User: What is the target?

Model: It is a DUF4426 domain-containing protein from Gammaproteobacteria, possibly just one domain of it. All structures and binding effects discussed here come from computation, not from laboratory measurement.

User: Here are the sequences, the binder being a 63-residue miniprotein.

Target: MSKFFLVNLIASIMLFSLPSQAEQKAQLGNYEVHYVAFNSTFIPAEVAKIYGLQRSRYNGLINITVLDSKSANKTPVAVNISGTARNLIGNQKNLEFKEIREGESIYYIAELRHSNEETFRFKLTIDDGKSQQLLEFQQKFYVD

Starting binder: SVEELKAQLQQKFQEYVRRELARLEDDDDDDDDDRQQVIAQANFIYHFLLRLLERAEEKEKKQ

Predicted structure:
């Protein structure tokens, strides 16, 4: 086969080189980013009171943790997180993340009101002061 | 008591895993990676909430 076709195939593959993203964690630059969403009713009442979180069947929580994947112990990294949640109908909500530091851990928690079986696409910007990374994922919420 | 709250949290996450795995059974494309992800997510949530519960109790003991 001609070298011309091989070069075009290689160039096409390079255009599709995107950050890999797992449903629970993603490698973004030098960071391992963990993300999970769950119903706020799982939160013990004492915890919700201390951290100012609302417990409701209609309130979901998004937990983001950013770790330095190049450090030996995957050291937590303090970041600025901003972004949106857009449902399948196109309604968009801005997310406000609270930073929670407990021991050596750093967590970022946002609250999201939802209906039963409502799916949101999240687009989050993670900014460490030097660079920005984009995290995208989908999550379906239930009212149980 | 602390131990009762921790046991209730563990039970809630056992029930959560059971429900999420049951939802996967209704999908013919279910595989081991999907099941492992449900379990990994549940473990992450459980340990996160357990840590916060322990810190909440430490703050309650301080004046």
């Amino acid at each position: 086969m001609s070298k011309f076709f091989l070069v075009n195939l290689i160039a096409s593959i390079m255009l599709f080189s995107l950050p890999s993203q797992a449903e629970q964690k993603a490698q973004l630059g030098n960071y391992e980013v963990h993300y999970v969403a769950f119903n706020s009713t799982f939160i013990p009442a004492e915890v919700a009171k201390i951290y100012g979180l609302q417990r409701s069947r209609y309130n979901g929580l998004i937990n983001i943790t950013v770790l330095d994947s190049k450090s030996a112990n995957k050291t937590p990294v303090a970041v600025n997180i901003s972004g949106t949640a857009r449902n399948l109908i196109g309604n968009q909500k801005n997310l406000e993340f609270k930073e929670i530091r407990e021991g050596e851990s750093i967590y970022y928690i946002a609250e999201l009101r939802h209906s039963n079986e409502e799916t949101f696409r999240f687009k989050l910007t993670i900014d460490d002061g030097k660079s920005q990374q984009l995290l995208e994922f989908q999550q379906k919420f239930y009212v149980d | 008591s602390v131990e009762e709250l921790k046991a209730q949290l563990q039970q809630k996450f056992q029930e959560y895993v059971r429900r999420e795995l049951a939802r996967l059974e209704d999908d013919d494309d279910d595989d081991d990676d999907d099941r492992q992800q449900v379990i990994a997510q549940a473990n992450f949530i459980y340990h996160f909430l357990l840590r916060l519960l322990e810190r909440a109790e430490e703050k309650e003991k301080k004046q």

Where does the binder sit?

Model: Its two helices cover target strands bearing Val36, Phe38 and Tyr107, and an adjoining, partly helical stretch with Phe42, Val47 and Tyr51. The target's acidic Glu46, Glu102 and Asp144 border this largely hydrophobic site.

User: In the binder's second helix, Leu52 touches target Val47, Tyr51 and Glu102, and Arg55 forms a salt bridge with that glutamate. What do L52I and R55E do?

Model: Predicted binding is greatly reduced, and no reliable pose emerges. Glu55 would face a like charge, and isoleucine's branching may fit poorly, but either mutation could be responsible.

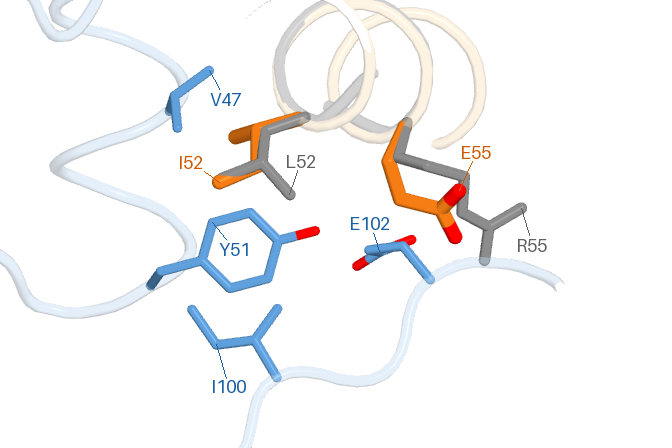
L52I and R55E overlaid on the earlier pose near target Val47, Tyr51 and Glu102, with old side chains gray, new ones orange and target residues blue. In every panel, a dashed line is a polar contact in that particular model; some don't hold up in repeat predictions, and the text doesn't count them.

User: What about K12R with F48M? First-helix Lys12 touches target Phe42 and hydrogen-bonds to Thr41's backbone; second-helix Phe48 rests against target Phe38, Asn63, Tyr107 and Ile109.

Model: Predicted binding is essentially unchanged, so the starting design stays. Arg12 preserves the lysine's contacts, and Met48 loses only Ile109. A flexible hydrophobic chain apparently can replace the ring.

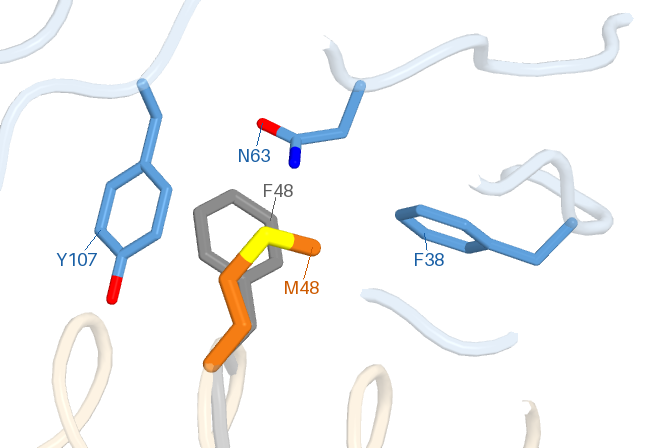
F48M by target Phe38, Asn63 and Tyr107, with the old binder superimposed.

User: How do Q37E and E57S fare? In the second helix, Gln37 touches target Glu23, and Glu57 lies near target Glu46.

Model: They leave predicted binding about unchanged and are not kept. Glu37 hydrogen-bonds to target Gln24, while Ser57 has no lasting contact. Removing a like charge brings no evident benefit here.

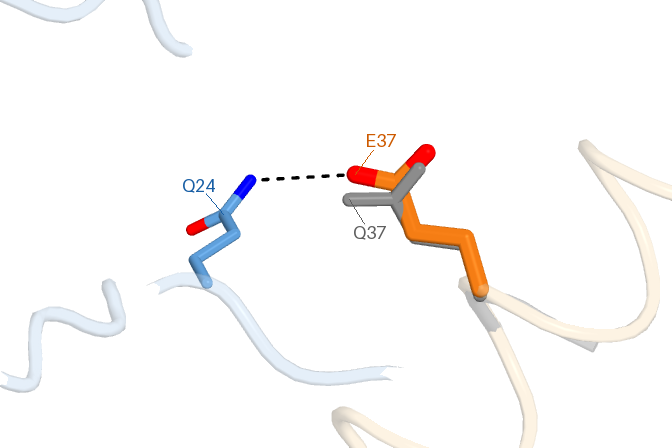
Q37E by target Gln24, with the old binder superimposed.

User: First-helix Arg19 makes a salt bridge with target Asp144, and second-helix Phe44 lies against target Val36. What happens with R19M and F44H?

Model: With predicted binding roughly unchanged, neither is adopted. Met19 only grazes Asp144, while His44 meets target His34 as well as Val36. The salt bridge may be dispensable, unless the new ring contact offsets its loss.

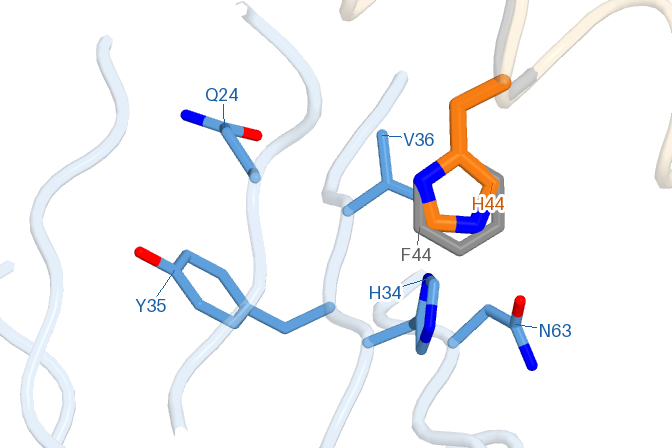
F44H by target His34 and Val36, with the old binder superimposed.

User: And R23K with L52F? First-helix Arg23 touches target Tyr142 and pairs with Asp144; Leu52 sits against target Val47, Tyr51 and Glu102.

Model: Predicted binding is sharply reduced, with no dependable pose, and the pair is discarded. Lysine retains the charge, so I suspect the bulky ring at position 52, though that is an inference.

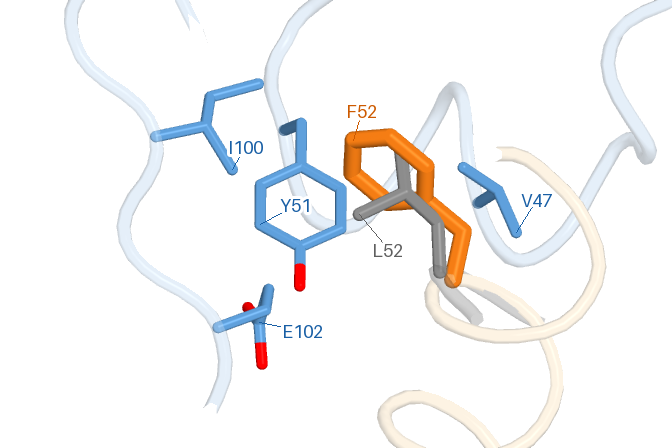
L52F overlaid on the earlier pose near target Val47, Tyr51 and Glu102.

User: What comes of F13K and F44Y? First-helix Phe13 touches target Phe42, and Phe44 touches target Val36.

Model: Predicted binding is improved, making this the best design so far. Lys13 still lies against Phe42, Tyr44 spans target His34 and Val36, and the binder's Ile45 now reaches Phe42 too. Broader packing may help, but His44 also reached His34 without a gain.

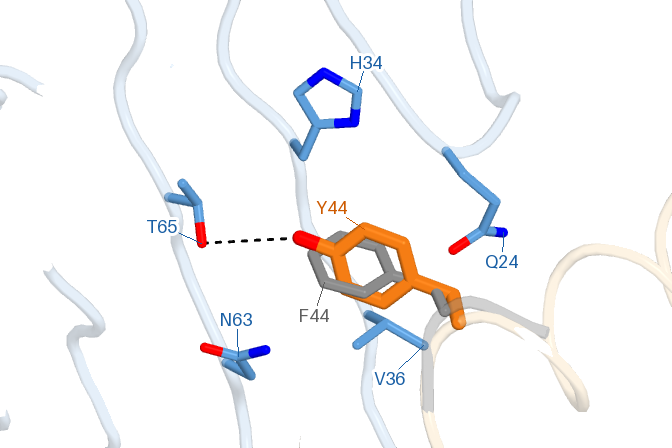
F44Y among target Gln24, His34, Val36, Asn63 and Thr65.

User: Lys12 now touches target Phe42 near target Arg55, and second-helix Leu53 touches target Val47. What about K12L and L53H?

Model: The variant shows greatly reduced predicted binding and is dropped. Leu12 keeps Phe42, His53 meets target Glu46 and Val47, and the binder's Ile45 loses Phe42. A polar ring may suit Val47 poorly, although Leu12 could share the blame.

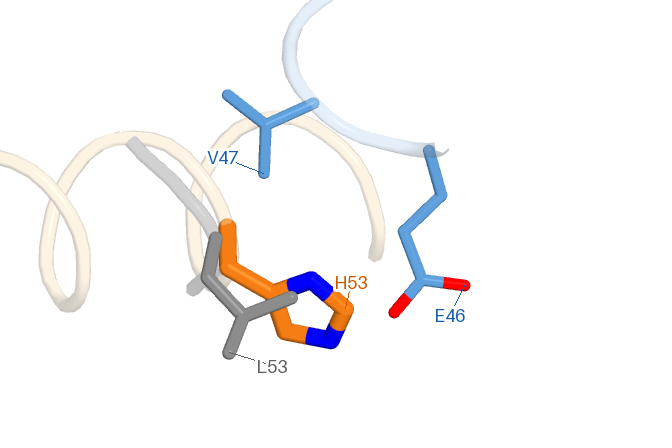
L53H beside target Glu46 and Val47.

User: How about D29L and Q41K? Asp29, in the binder's loop, has no stable target contact; second-helix Gln41 touches target Gln24.

Model: These give improved predicted binding and are carried forward. Leu29 makes no stable contact either, but Lys41 lies against target Val36 and hydrogen-bonds to Gln139 and the Ala37 backbone. Its reach plausibly helps, though the loop mutation may contribute.

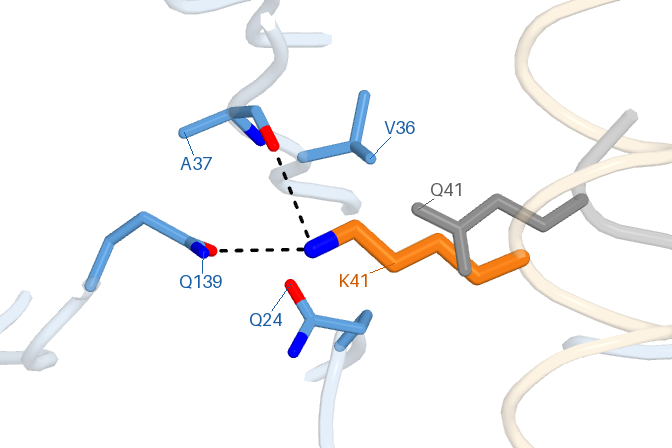
Q41K with target Gln24, Val36, Ala37 and Gln139.

User: Arg23 meets target Tyr142 and Asp144, while Tyr44 covers target His34 and Val36. What do R23L and Y44N do?

Model: Predicted binding is reduced, so both are set aside. Leu23 retains Tyr142 but cannot form the salt bridge, and the shorter Asn44 loses steady contact with the target. Either loss could explain the result.

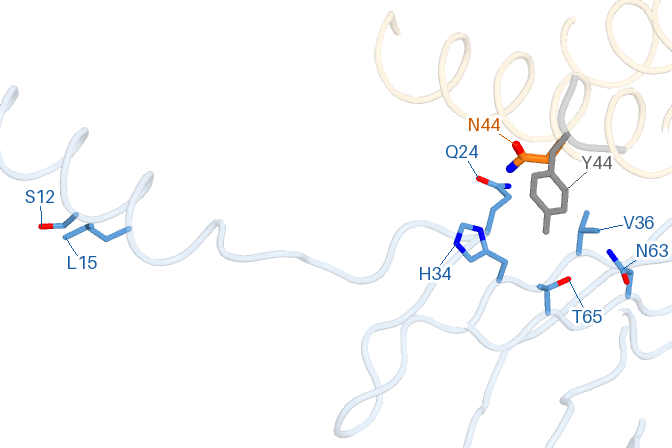
Y44N near target Gln24, His34, Val36, Asn63 and Thr65.

User: What if F48M accompanies R51H? Phe48 touches target Phe38, Asn63, Tyr107 and Ile109; second-helix Arg51 hydrogen-bonds to target Ser105 and Tyr107.

Model: Predicted binding is improved, and this becomes the best design so far. Met48 again gives up Ile109. His51 nestles against target Glu102 and Tyr107, hydrogen-bonding to the latter, and the binder's Leu52 and Leu53 regain target Val47 and Pro44, respectively. The smaller side chains may let the helix settle better; neither earns sole credit.

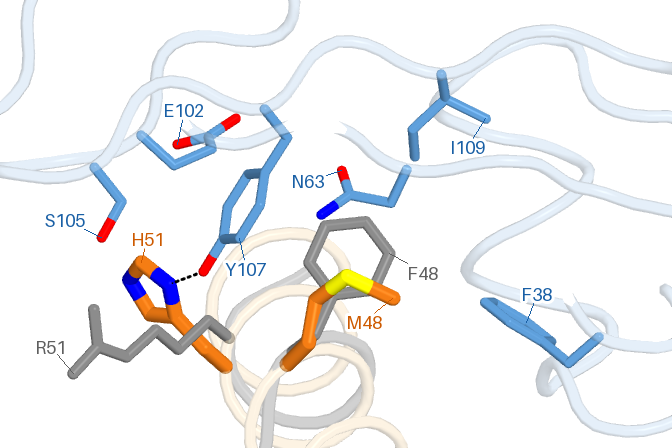
F48M and R51H with target Phe38, Asn63, Glu102, Ser105, Tyr107 and Ile109.

User: In the second helix, Ala40 brushes target Ala22, and Lys59 forms a salt bridge with target Glu102. How do A40N and K59Y fare?

Model: They leave predicted binding much reduced and are rejected. Asn40 has no steady partner, and Tyr59 turns to target Ile50. The salt bridge disappears and the binder's Glu58 comes near Glu102, so unfavorable charge is a likely factor.

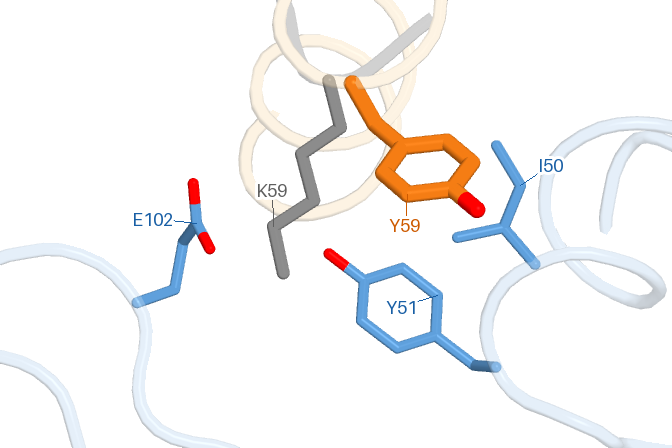
K59Y near target Ile50, Tyr51 and Glu102.

User: The binder's Glu57 and Glu60 both lie near target Glu46, and Glu60 also touches target Ile50. What about E57R and E60Q?

Model: Predicted binding is effectively unchanged, and the glutamates stay. Arg57 finds no steady partner, while Gln60 keeps Ile50. Repulsion at this end of the helix seems to cost little, perhaps because water screens it.

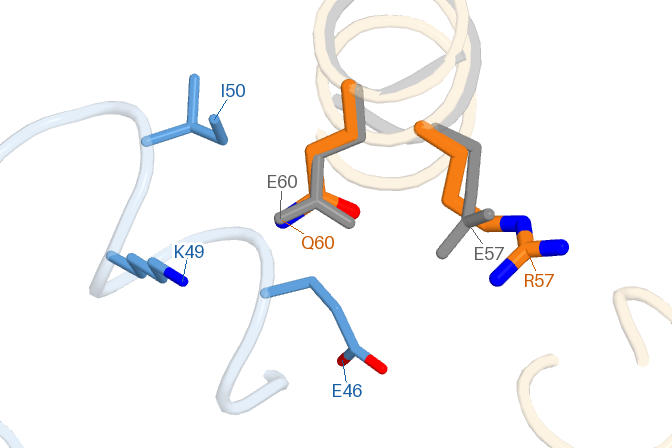
E57R and E60Q near target Glu46, Lys49 and Ile50.

User: And Y16F with E60K? First-helix Tyr16 rests on target Phe42, and Glu60 on target Glu46 and Ile50.

Model: Predicted binding comes out about unchanged, so neither is kept. Phe16 preserves the Phe42 contact, while Lys60 hardly reaches Glu46. Reversing the charge yields no salt bridge, which may explain the lack of gain.

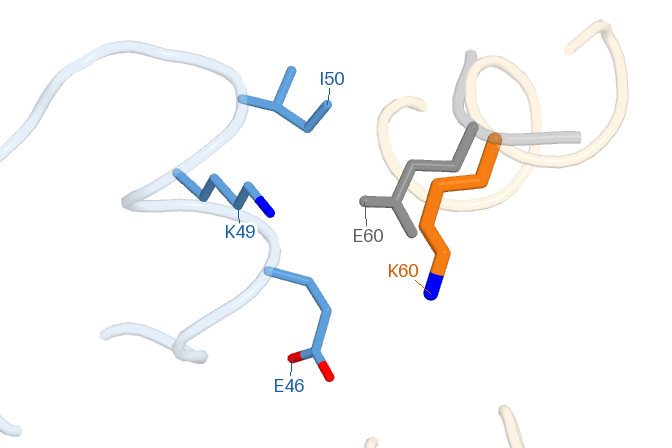
E60K near target Glu46, Lys49 and Ile50.

User: Second-helix Leu49 touches target Phe42 and Ile43; Leu53 touches target Pro44 and Val47. What happens with L49Q and L53Y?

Model: Predicted binding is heavily reduced, and the leucines remain. Gln49 hydrogen-bonds to Phe42's backbone and touches Pro44, while Tyr53 meets target Glu46 and Val47. The binder's Leu9 and Ile45 both lose Phe42. New hydrogen bonds apparently cannot make up for disturbed hydrophobic packing.

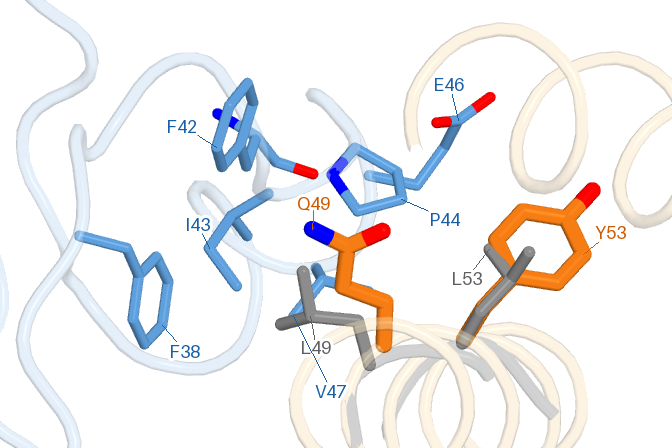
L49Q and L53Y with target Phe38, Phe42, Ile43, Pro44, Glu46 and Val47.

User: What about Y16F with A42N? Tyr16 lies against target Phe42, which second-helix Ala42 only skims.

Model: The pair brings improved predicted binding and joins the best design so far. Phe16 contacts target Asn39, Thr41 and Phe42, while Asn42 stays marginal and the binder's Lys41 loses its hydrogen bonds. The ring may sit more snugly, but Y16F brought no gain alongside E60K, so the contacts do not settle the cause.

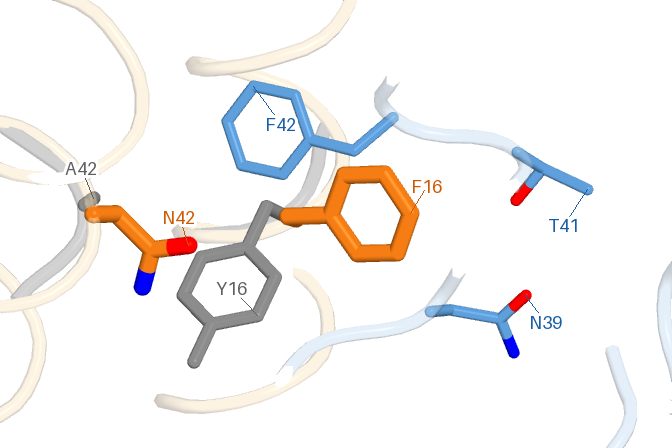
Y16F and A42N beside target Asn39, Thr41 and Phe42.

User: First-helix Glu15 has no steady target contact, whereas Arg23 meets target Tyr142 and Asp144. What do E15R and R23H do?

Model: Predicted binding is nearly unchanged, and they are not retained. Arg15 also lacks a partner; His23 keeps Tyr142 and hydrogen-bonds to Asp144. The binder's Arg19 loses its salt bridge, but its Asp27 gains one with target Lys140, possibly in compensation.

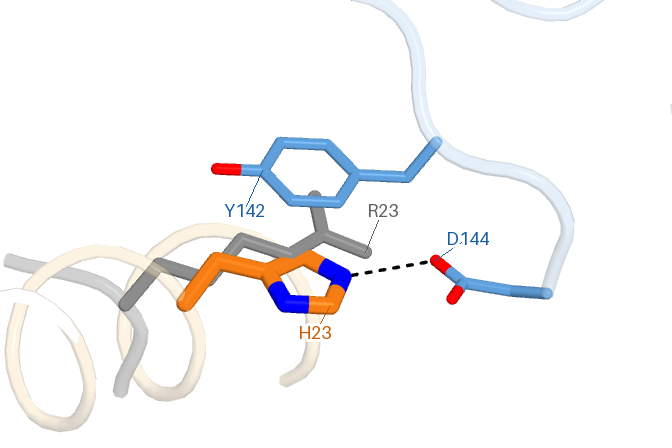
R23H with target Tyr142 and Asp144.

User: How about D33E and L52M? Second-helix Asp33 makes no lasting target contact; Leu52 now touches target Val47, Tyr51 and Tyr107.

Model: Predicted binding is reduced, so the pair is dropped. Glu33 has no lasting contact, and Met52 keeps leucine's partners, though the binder's Ala56 loses target Ile50. Every variant replacing Leu52 fares worse, suggesting its shape matters, but each carries a second mutation.

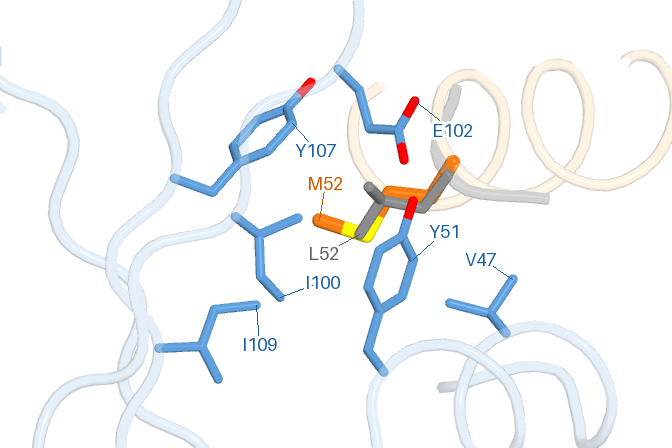
L52M among target Val47, Tyr51, Ile100, Glu102, Tyr107 and Ile109.

User: Lys12 touches target Phe42, and Lys41 now touches target Gln24. What comes of K12H and K41Q?

Model: The result is reduced predicted binding, and both lysines stay. His12 adds hydrogen bonds to the backbone of target Thr41 and Phe42, and Gln41 keeps Gln24. However, the binder's Tyr44 loses target His34 and its Leu52 loses target Val47, which may outweigh those bonds.

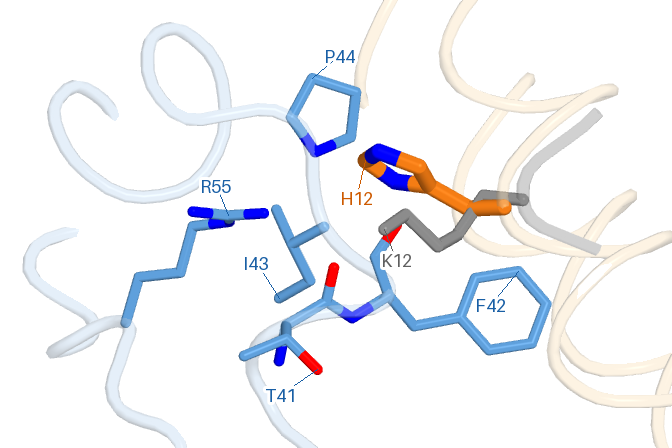
K12H near target Thr41, Phe42, Ile43, Pro44 and Arg55.

User: What about R23H with N43Q? Arg23 still meets target Tyr142 and Asp144, and second-helix Asn43 has no stable target contact.

Model: Predicted binding is practically unchanged, so neither is adopted. Gln43 gains no partner, and His23 again touches Tyr142 and hydrogen-bonds to Asp144. Histidine seems an adequate substitute at this edge.

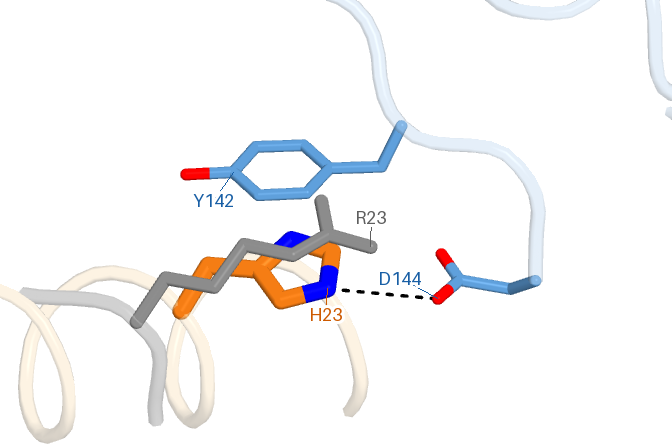
R23H beside target Tyr142 and Asp144.

User: Which design is best overall?

Model: The one carrying F13K, Y16F, D29L, Q41K, A42N, F44Y, F48M and R51H. Its predicted binding is greatly improved over the start, and its interface is modelled with confidence.

Final binder: SVEELKAQLQQKKQEFVRRELARLEDDDLDDDDDRQQVIAKNNYIYHMLLHLLERAEEKEKKQ

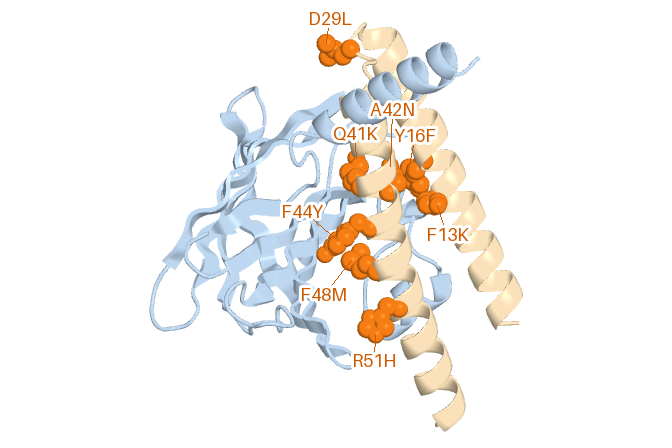
The final complex, with the target pale blue, the binder pale orange and side chains that differ from the start as orange spheres.

User: What does this target want from a binder?

Model: The predictions favor a hydrophobic second-helix face, with leucines at binder positions 49, 52 and 53 covering the target's Phe42, Ile43, Pro44, Val47 and Tyr51. Against the target's strands, they favor a ring at binder position 44 by His34 and Val36, and methionine at 48 with histidine at 51 by Phe38 and Tyr107. The binder's Phe16 and Ile45 help enclose target Phe42.

Around that core, they favor positive side chains at binder positions 55 and 59 by target Glu102, lysine at 41, lysine or arginine at 12, and arginine or histidine at 23 by target Tyr142 and Asp144. Charge at binder positions 57 and 60 seems to matter little.

Since mutations come in pairs, individual preferences remain inferences. The predictions argue against reshaping the central leucines or making them polar, removing positive charge near target Glu102, and trading hydrophobic packing for extra hydrogen bonds.